# Swapping side chains on a minibinder for a cysteine-rich domain

The target is a cysteine-rich small domain-containing protein from Campylobacterales.

Target sequence: MRYDEWLDEHQKKKEQILAKLQALDSKEIVEYFDYDNMVKKEKDFCLLYSMDKKCHDIKELNCFFCACPHFEFDDDGLANVEDKTLYSKCCINSKYGGVFEYNDAIHQDCTNCYIPHKKSYVKRNV

Starting minibinder: QTVRDLFDDMRRQDREQAERMVRHMESMTGFTREELAEMSIEEGIDIFEQLAHFFPDALAVLHILRRAAQ

Structure prediction before any mutation:
């Protein structure tokens, strides 16, 4: 499955969940998307929920902004950089982001960037 | 061909970057690096095809694994 197709399906899953939450205010919606609640109630939203795994080992992990809105990926490559192909990037150049280069491919490293999953960030942006 | 061979090749190119990628794969899958290293490349692809749809970093891993399988 291509990334844009998956992203479309993922956003539809999120919209279906939000449709069930129409009576809730923004604070209540943010709390619904806390990992501790989502892992129990929305098994189909994230593969890791069935394994009781977190994508980032942080205390108050929130899944509202899953599929980070700043992440760009193209299966065919975003650009050529010298003799390599850039496949992904962060459109805000997060200072917690890095780069993976292997052979002729360049990828965005988001391992240490948990900002979109931090509950305080989610509260400010919902 | 195994995920160990991929890890060894990544380390030959850039040890610090390879260790970051290995930690990524441990975090995303819940397998230890020793468990991952025993997998065939095809087993690695199967795991990361499922994960790629939930993690931007899994897309990088999946791309690397698919290239290794060629």
């Amino acid at each position: 499955m291509r990334y844009d197709e998956w992203l479309d399906e993922h956003q539809k899953k999120k919209e279906q969940i939000l449709a069930k939450l129409q009576a809730l205010d923004s604070k209540e919606i943010v709390e619904y998307f806390d990992y501790d609640n989502m892992v129990k109630k929305e098994k189909d939203f994230c593969l890791l929920y069935s394994m009781d795994k977190k994508c980032h080992d942080i205390k108050e992990l929130n899944c509202f902004f899953c599929a980070c809105p700043h992440f760009e990926f193209d299966d065919d490559g975003l650009a050529n950089v010298e003799d390599k192909t850039l496949y992904s990037k962060c459109c805000i150049n997060s200072k917690y982001g890095g780069v993976f280069e292997y052979n002729d491919a360049i990828h965005q490293d988001c391992t240490n960037c948990y900002i979109p999953h931090k509950k305080s960030y989610v509260k400010r942006n919902v | 061909q195994t995920v160990r061979d991929l890890f060894d090749d990544m380390r030959r190119q850039d040890r610090e970057q390879a260790e970051r990628m290995v930690r990524h794969m441990e975090s995303m899958t819940g397998f230890t690096r020793e468990e991952l290293a025993e997998m065939s490349i095809e087993e690695g692809i199967d795991i990361f095809e499922q994960l790629a749809h939930f993690f931007p970093d899994a897309l990088a891993v999946l791309h690397i694994l698919r290239r290794a399988a060629q």

All the structures and binding outcomes here come from computation, and none has been measured.

## Around target Asp109 and Tyr102

What happens with His24→Asp/Asp57→Glu? Binder His24 rests against target Thr111. Binder Asp57 hydrogen-bonds to the backbone of target Cys110 and Thr111, close to the like charge of target Asp109.

Result: The candidate scores below the starting design, which remains the running best. Asp24 keeps the Thr111 contact and adds a hydrogen bond, but Glu57 loses the backbone bonds. Both acids sit near Asp109, so repulsion and the lost bonds are plausible causes.

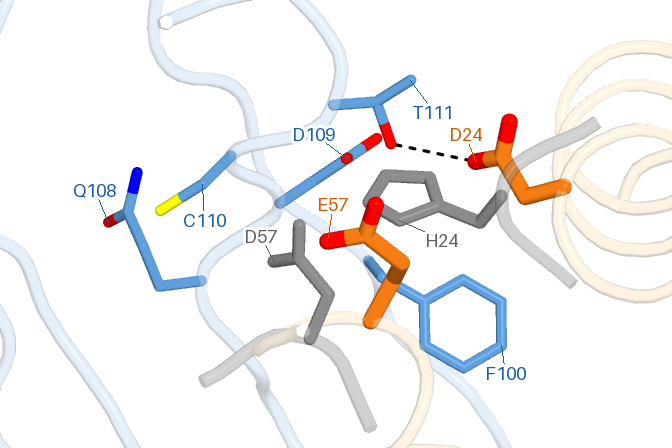
His24→Asp/Asp57→Glu near target Asp109, Cys110 and Thr111, with old side chains gray, new ones orange and target residues blue. In every panel, a dashed line is a polar contact in that particular model; a bond that most other predictions lack is treated as absent in the text.

How does Met21→Arg/Ile64→Tyr compare? Binder Met21 lies against target Phe100, and binder Ile64 against target Tyr102.

Result: Predicted binding is about the same, and neither swap is kept. Arg21 still meets Phe100 and forms a salt bridge with target Asp109, while Tyr64 spreads across target Phe100, Tyr102, Ala105 and His107. The extra contacts bring no evident gain, perhaps because burying polar groups has its own cost.

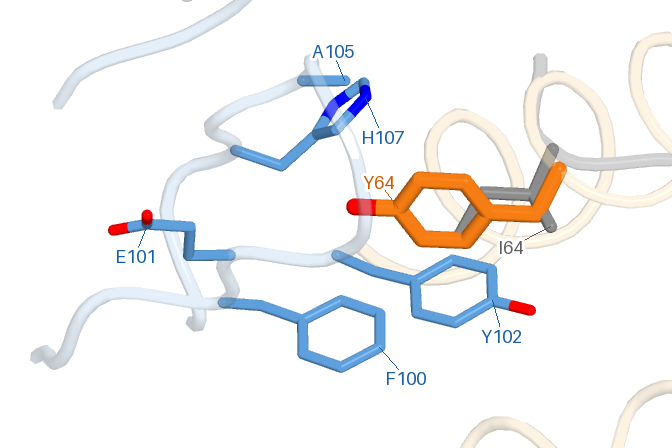
Ile64→Tyr beside target Phe100, Tyr102, Ala105 and His107.

What does Leu6→Lys do? Leu6, in the binder's first helix, also touches target Tyr102.

Result: The swap is predicted to impair binding and is dropped. The binder can no longer be placed reliably, so its new contacts are unknown. A charged amine is probably a poorer neighbor for this aromatic ring than leucine's nonpolar branch.

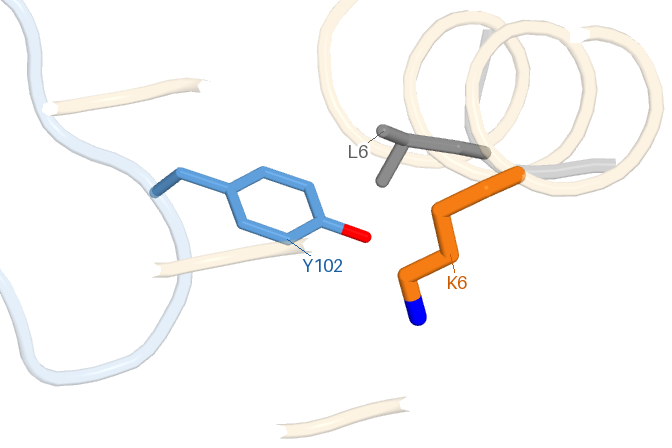
Leu6→Lys next to target Tyr102.

What about Asp9→Glu/Ile64→Leu? Both binder residues contact target Tyr102, and Asp9 also hydrogen-bonds to it.

Result: The pair is computed to be strongly unfavorable and is discarded, with no trustworthy bound arrangement. Each swap preserves chemical class but alters length or branching. That suggests a demanding fit around Tyr102, though either swap could be responsible.

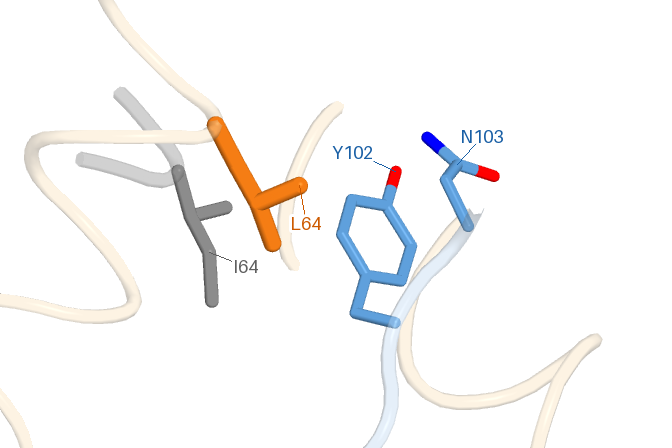
Ile64→Leu near target Tyr102 and Asn103, with the variant laid onto the earlier design's pose.

## The nonpolar patches and their borders

How does Asp9→Thr/Phe55→Leu fare? Binder Asp9 hydrogen-bonds to target Tyr102, while Phe55, in a binder loop, leans on target Leu48 and Cys55.

Result: This candidate scores far below the running best and is set aside. Its position on the target is uncertain. Threonine may miss the hydrogen bond, or leucine may cover less surface than the ring, but the effects cannot be separated.

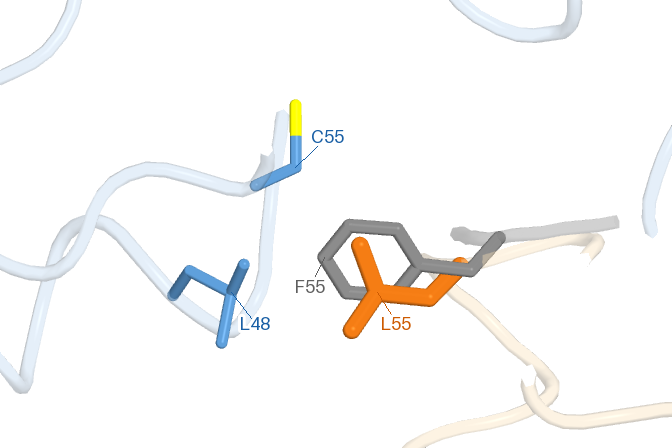
Phe55→Leu beside target Leu48 and Cys55.

What follows from Met21→Trp/Leu59→Ile? Binder Met21 touches target Phe100. Leu59, in the binder's fifth helix, nestles among target Tyr3, Phe71 and Phe73.

Result: The candidate is level with the running best in silico and is not adopted. Trp21 stays on Phe100, and Ile59 retains Tyr3 and Phe73 but leaves Phe71. Both sites appear to accept another hydrophobic shape.

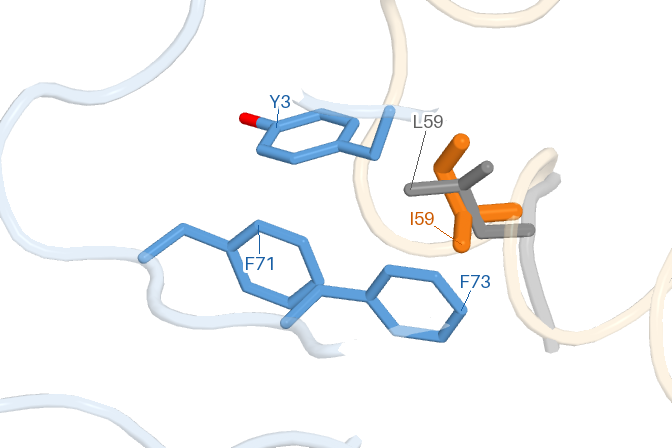
Leu59→Ile among target Tyr3, Phe71 and Phe73.

Does Gln17→Asn/Pro56→Val change anything? Binder Gln17 contacts target Phe100 and hydrogen-bonds to the backbone of target Glu101. Binder Pro56 sits against target Phe71.

Result: Computed binding holds steady, so the running best stays. Asn17 preserves both interactions, and Val56 reaches target Cys110 as well as Phe71. The backbone of binder Met28 gains a hydrogen bond to target Lys53, and binder Asp57 settles against target Thr111. The replacements seem to do much the same jobs as the originals.

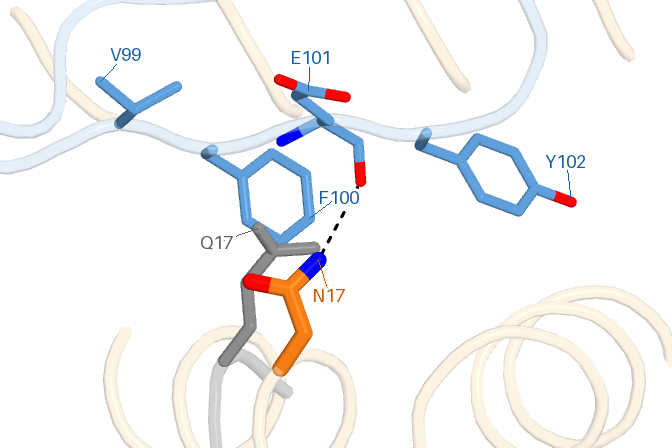
Gln17→Asn along target Val99, Phe100, Glu101 and Tyr102.

What is the effect of Arg67→Tyr? Arg67, near the binder's C-terminus, forms a salt bridge with target Asp104.

Result: The swap is computed to be neutral and is not kept. Tyr67 only grazes target Asn103, while the backbone of binder Thr29 picks up a hydrogen bond to target Lys53. The salt bridge looks dispensable, as ion pairs open to water often are.

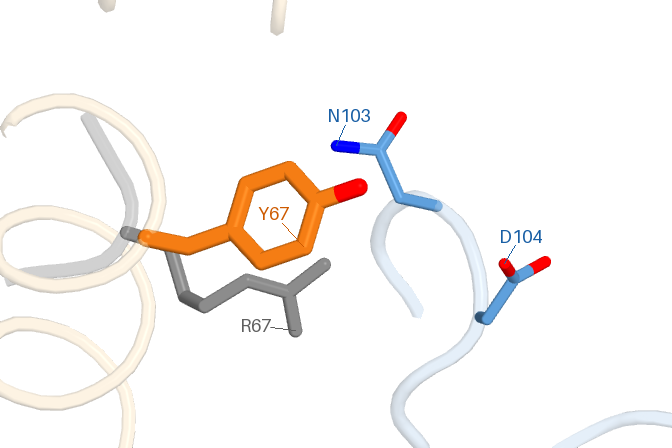
Arg67→Tyr near target Asn103 and Asp104.

And Phe55→Tyr? This adds a hydroxyl to the binder ring that covers target Leu48 and Cys55.

Result: The candidate scores about even with the running best, which stands. Tyr55 keeps both partners, and the backbone of binder Met28 hydrogen-bonds to target Lys53. The ring presumably does the packing, with enough room nearby for a hydroxyl.

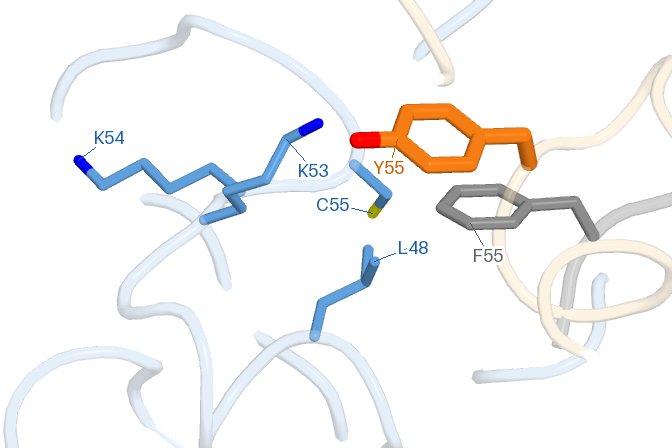
Phe55→Tyr beside target Leu48, Lys53, Lys54 and Cys55.

How does the interface respond to Asp9→Lys/Phe54→His? Binder Asp9 is a hydrogen-bond partner of target Tyr102. Phe54, in the binder's fourth helix, contacts target Trp6, Cys46 and Leu47.

Result: The pair underperforms in silico and is dropped, and no dependable binding geometry emerges. Lysine's side chain cannot accept a hydrogen bond as aspartate's can, and histidine brings polar nitrogens to a greasy patch. Either could account for the loss.

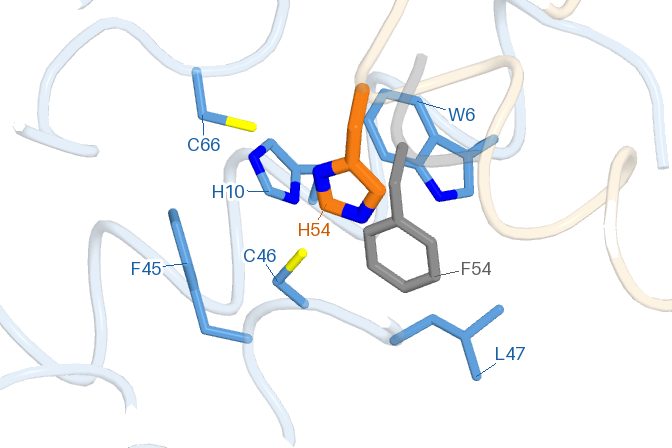
Phe54→His near target Trp6, Cys46 and Leu47.

What comes of Arg11→Glu/His24→Ser? Binder Arg11 has no consistent contact with the target, and binder His24 touches target Thr111.

Result: Predicted binding is essentially unchanged, and the swaps are left behind. Glu11 likewise finds no steady partner, and Ser24 still reaches Thr111. That contact apparently does not need a large side chain.

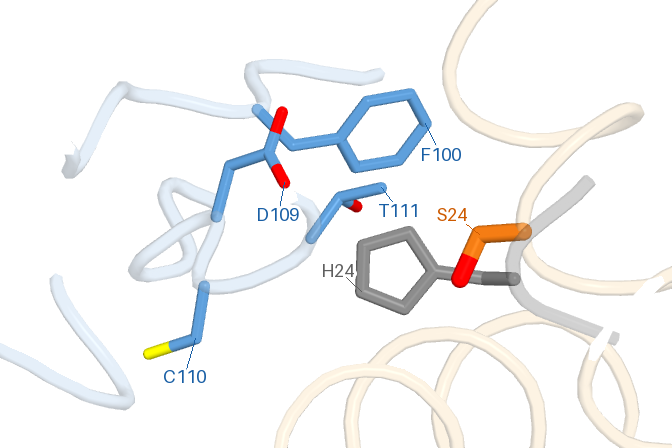
His24→Ser near target Asp109, Cys110 and Thr111.

## The target's Tyr3, Phe71 and Phe73 cluster

What happens with Leu59→Gly/Ala60→Glu? Binder Leu59 contacts all of these rings, and its neighbor Ala60 faces target His107.

Result: The modelled interface deteriorates sharply, leaving the binder's placement unresolved, and the candidate is rejected. Glycine removes the packing side chain and tends to destabilize helices, while glutamate puts bulk and charge where a methyl group sat. Both may contribute.

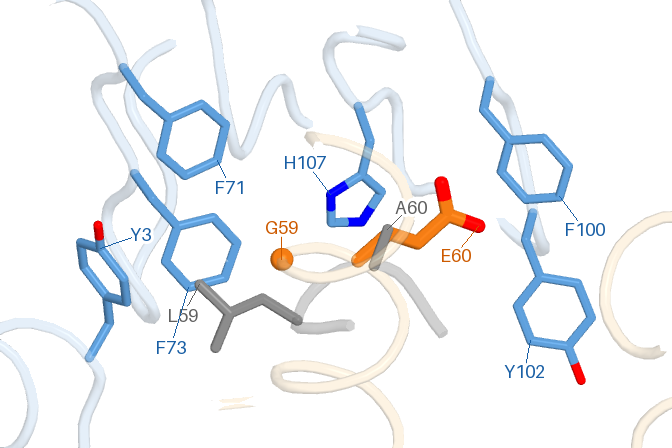
Leu59→Gly/Ala60→Glu with target Tyr3, Phe71, Phe73 and His107.

How about Leu59→Thr alone? This puts a smaller, partly polar residue where the binder's leucine meets the target's aromatic cluster.

Result: The swap makes no clear difference to computed binding and is not retained. Thr59 touches only target Phe73, and the backbone of binder Ser27 gains a hydrogen bond to target Lys53. Full coverage of the cluster seems unnecessary, although the new bond might offset some lost packing.

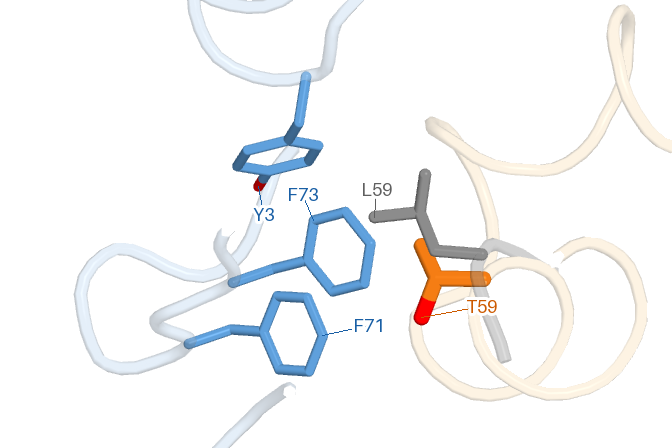
Leu59→Thr beside target Tyr3, Phe71 and Phe73.

And Leu59→Lys? Here a long, positively charged side chain replaces the binder leucine that touches those same target rings.

Result: The candidate scores below the running best and is dropped. Its docking is too uncertain to assign contacts. Since threonine is tolerated, the likely difficulty is fitting lysine's length and full charge into this largely nonpolar site.

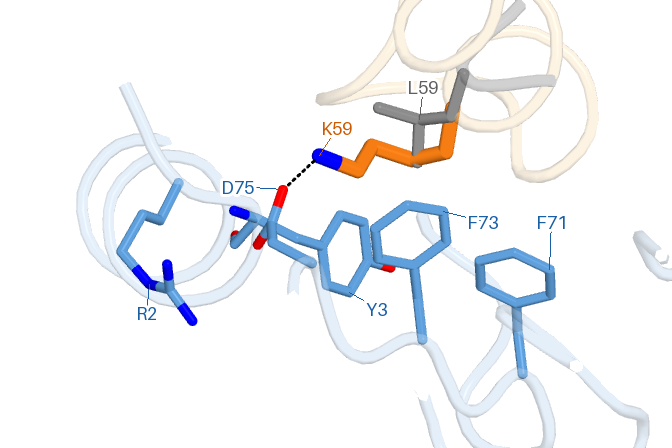
Leu59→Lys near target Arg2, Tyr3, Phe71 and Phe73.

## Target Leu47, Leu48 and the loops

What does Phe54→Leu/Asp57→Met do? Binder Phe54 lies on target Trp6, Cys46 and Leu47. Binder Asp57 bonds to the backbone of target Cys110 and Thr111, next to target Asp109.

Result: The pair is predicted to improve binding and becomes the running best. Leu54 contacts target Leu47 and Leu48, and Met57 lies against target Phe100 and Asp109. Binder His53 gains contact with target Tyr3, while binder Arg20 loses its salt bridge to Asp109. Trading charge repulsion for nonpolar packing may outweigh the lost polar bonds, but neither swap is tested alone.

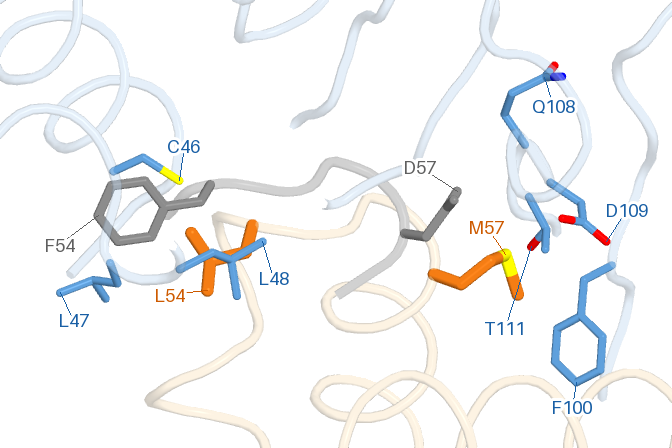
Phe54→Leu/Asp57→Met with target Leu47, Leu48, Phe100 and Asp109.

How does Ser27→Phe fare on this new background? Ser27, in the binder's second helix, makes a backbone hydrogen bond with target Lys53.

Result: The candidate outperforms the running best in silico and takes its place. Phe27 keeps the bond and lays its ring against the target's Cys55, His56 and Asp57. Binder His53 gains contact with target Met1, while binder His24 loses a hydrogen bond to target Thr111 and binder His63 leaves target His107. This lone swap probably helps by burying loop surface that serine cannot reach.

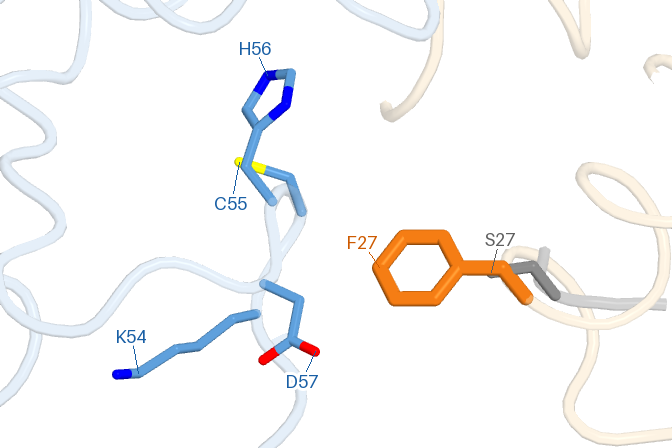
Ser27→Phe beside target Lys54, Cys55, His56 and Asp57.

What about His63→Tyr/Arg67→Lys? Binder His63 touches and hydrogen-bonds to target Tyr87, and binder Arg67 pairs with target Asp104.

Result: The change is computed to be favorable, and both swaps are carried forward. Tyr63 rests on target Tyr87 and Ala105 and hydrogen-bonds to Asp104, which Lys67 merely brushes. Binder Gln13 loses its bond to the backbone of target Asn103. The contacts point to tyrosine's longer reach as a possible reason, though the gain belongs to the pair.

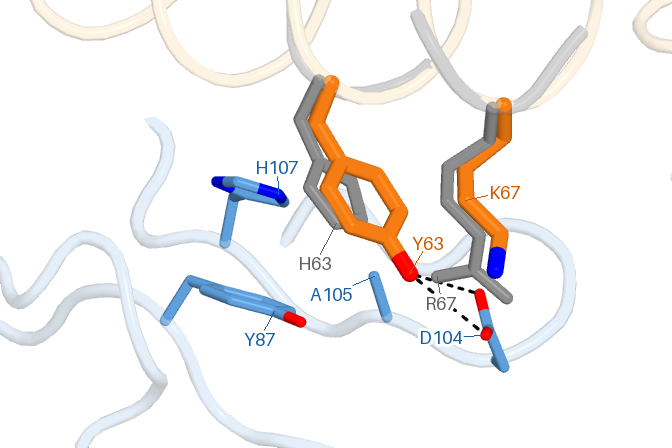
His63→Tyr/Arg67→Lys near target Tyr87, Asp104, Ala105 and His107.

What is the effect of Gln13→Arg/Leu54→His? Binder Gln13 touches target Tyr102 and hydrogen-bonds to target Asn103. Binder Leu54 covers target Leu47 and Leu48.

Result: The modelled interface deteriorates, so the running best stays. Arg13 keeps Tyr102 but loses the hydrogen bond. His54 contacts target Cys46, Leu47 and Leu48, and binder Ala60 now reaches target Phe100. The missing bond, a polar ring against leucines, or both could explain the decline.

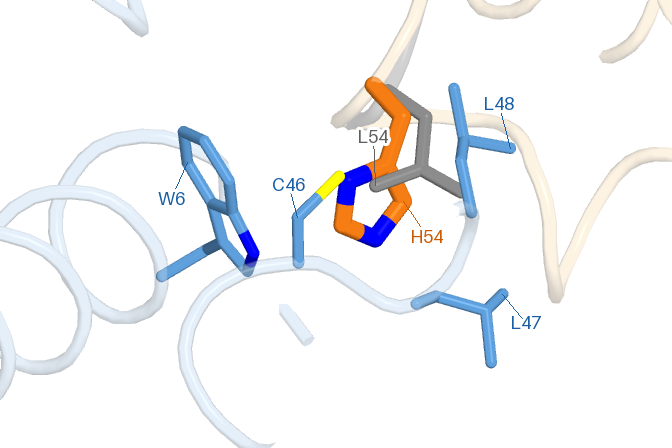
Leu54→His beside target Trp6, Cys46, Leu47 and Leu48.

How does Leu54→His/Leu59→Gln compare? Binder Leu54 meets target Leu47 and Leu48, and binder Leu59 meets target Tyr3, Phe71 and Phe73.

Result: The pair is predicted to impair binding and is not kept. His54 holds on to both leucines, Gln59 retains only Phe73, and binder Tyr63 adds packing against target Asp104. Threonine at position 59 gives up the same contacts without penalty, so suspicion leans toward His54, though glutamine may also play a part.

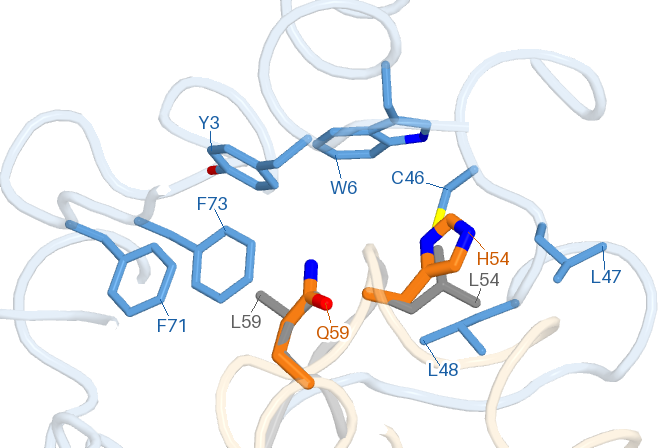
Leu54→His/Leu59→Gln with target Tyr3, Leu47, Leu48, Phe71 and Phe73.

## The whole interface

The best design overall carries Ser27→Phe/Phe54→Leu/Asp57→Met/His63→Tyr/Arg67→Lys. It scores far above the starting design, and its interface is predicted with confidence.

Final sequence: QTVRDLFDDMRRQDREQAERMVRHMEFMTGFTREELAEMSIEEGIDIFEQLAHLFPMALAVLYILRKAAQ

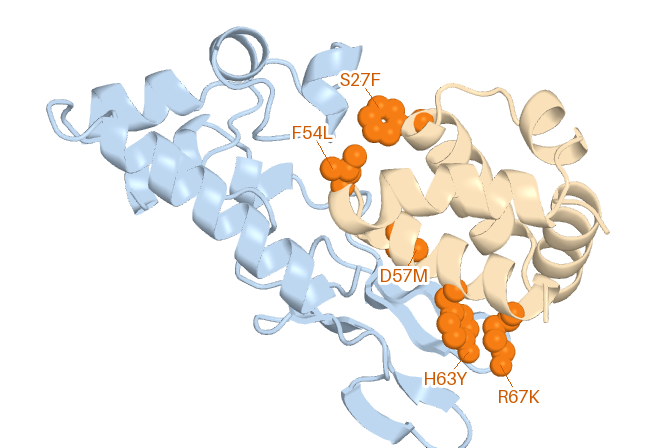
The final complex, with the target pale blue, the binder pale orange and the side chains that differ from the start as orange spheres.

The predictions favor a binder that surrounds the target strand bearing Phe100 and Tyr102. Binder Leu6, Met10, Met21, Met57 and Ile64 supply nonpolar packing there, while binder Asp9, Gln13 and Gln17 add hydrogen bonds. Asp9 looks worth preserving: every candidate that replaces it scores lower, although each also carries another swap.

On the target's other nonpolar patches, the favored binder has leucine at 54 and an aromatic ring at 55, around target Leu47, Leu48 and Cys55. Binder His53 covers the target's N-terminus, and binder Pro56 and Leu59 meet its aromatic cluster, with isoleucine or threonine also tolerated at 59. Along the target's loops, the predictions favor phenylalanine at binder position 27 and, with less direct evidence, tyrosine at 63. Salt bridges from binder positions 20 and 67 appear optional.

The predictions argue against lysine at binder positions 6 and 59. Paired swaps also suggest avoiding acids near target Asp109, histidine at binder position 54, and glycine at 59 combined with glutamate in place of the small Ala60. Overall, the computed preference is for well-fitted nonpolar and aromatic side chains, supported by hydrogen bonds, with charge kept away from the greasy patches.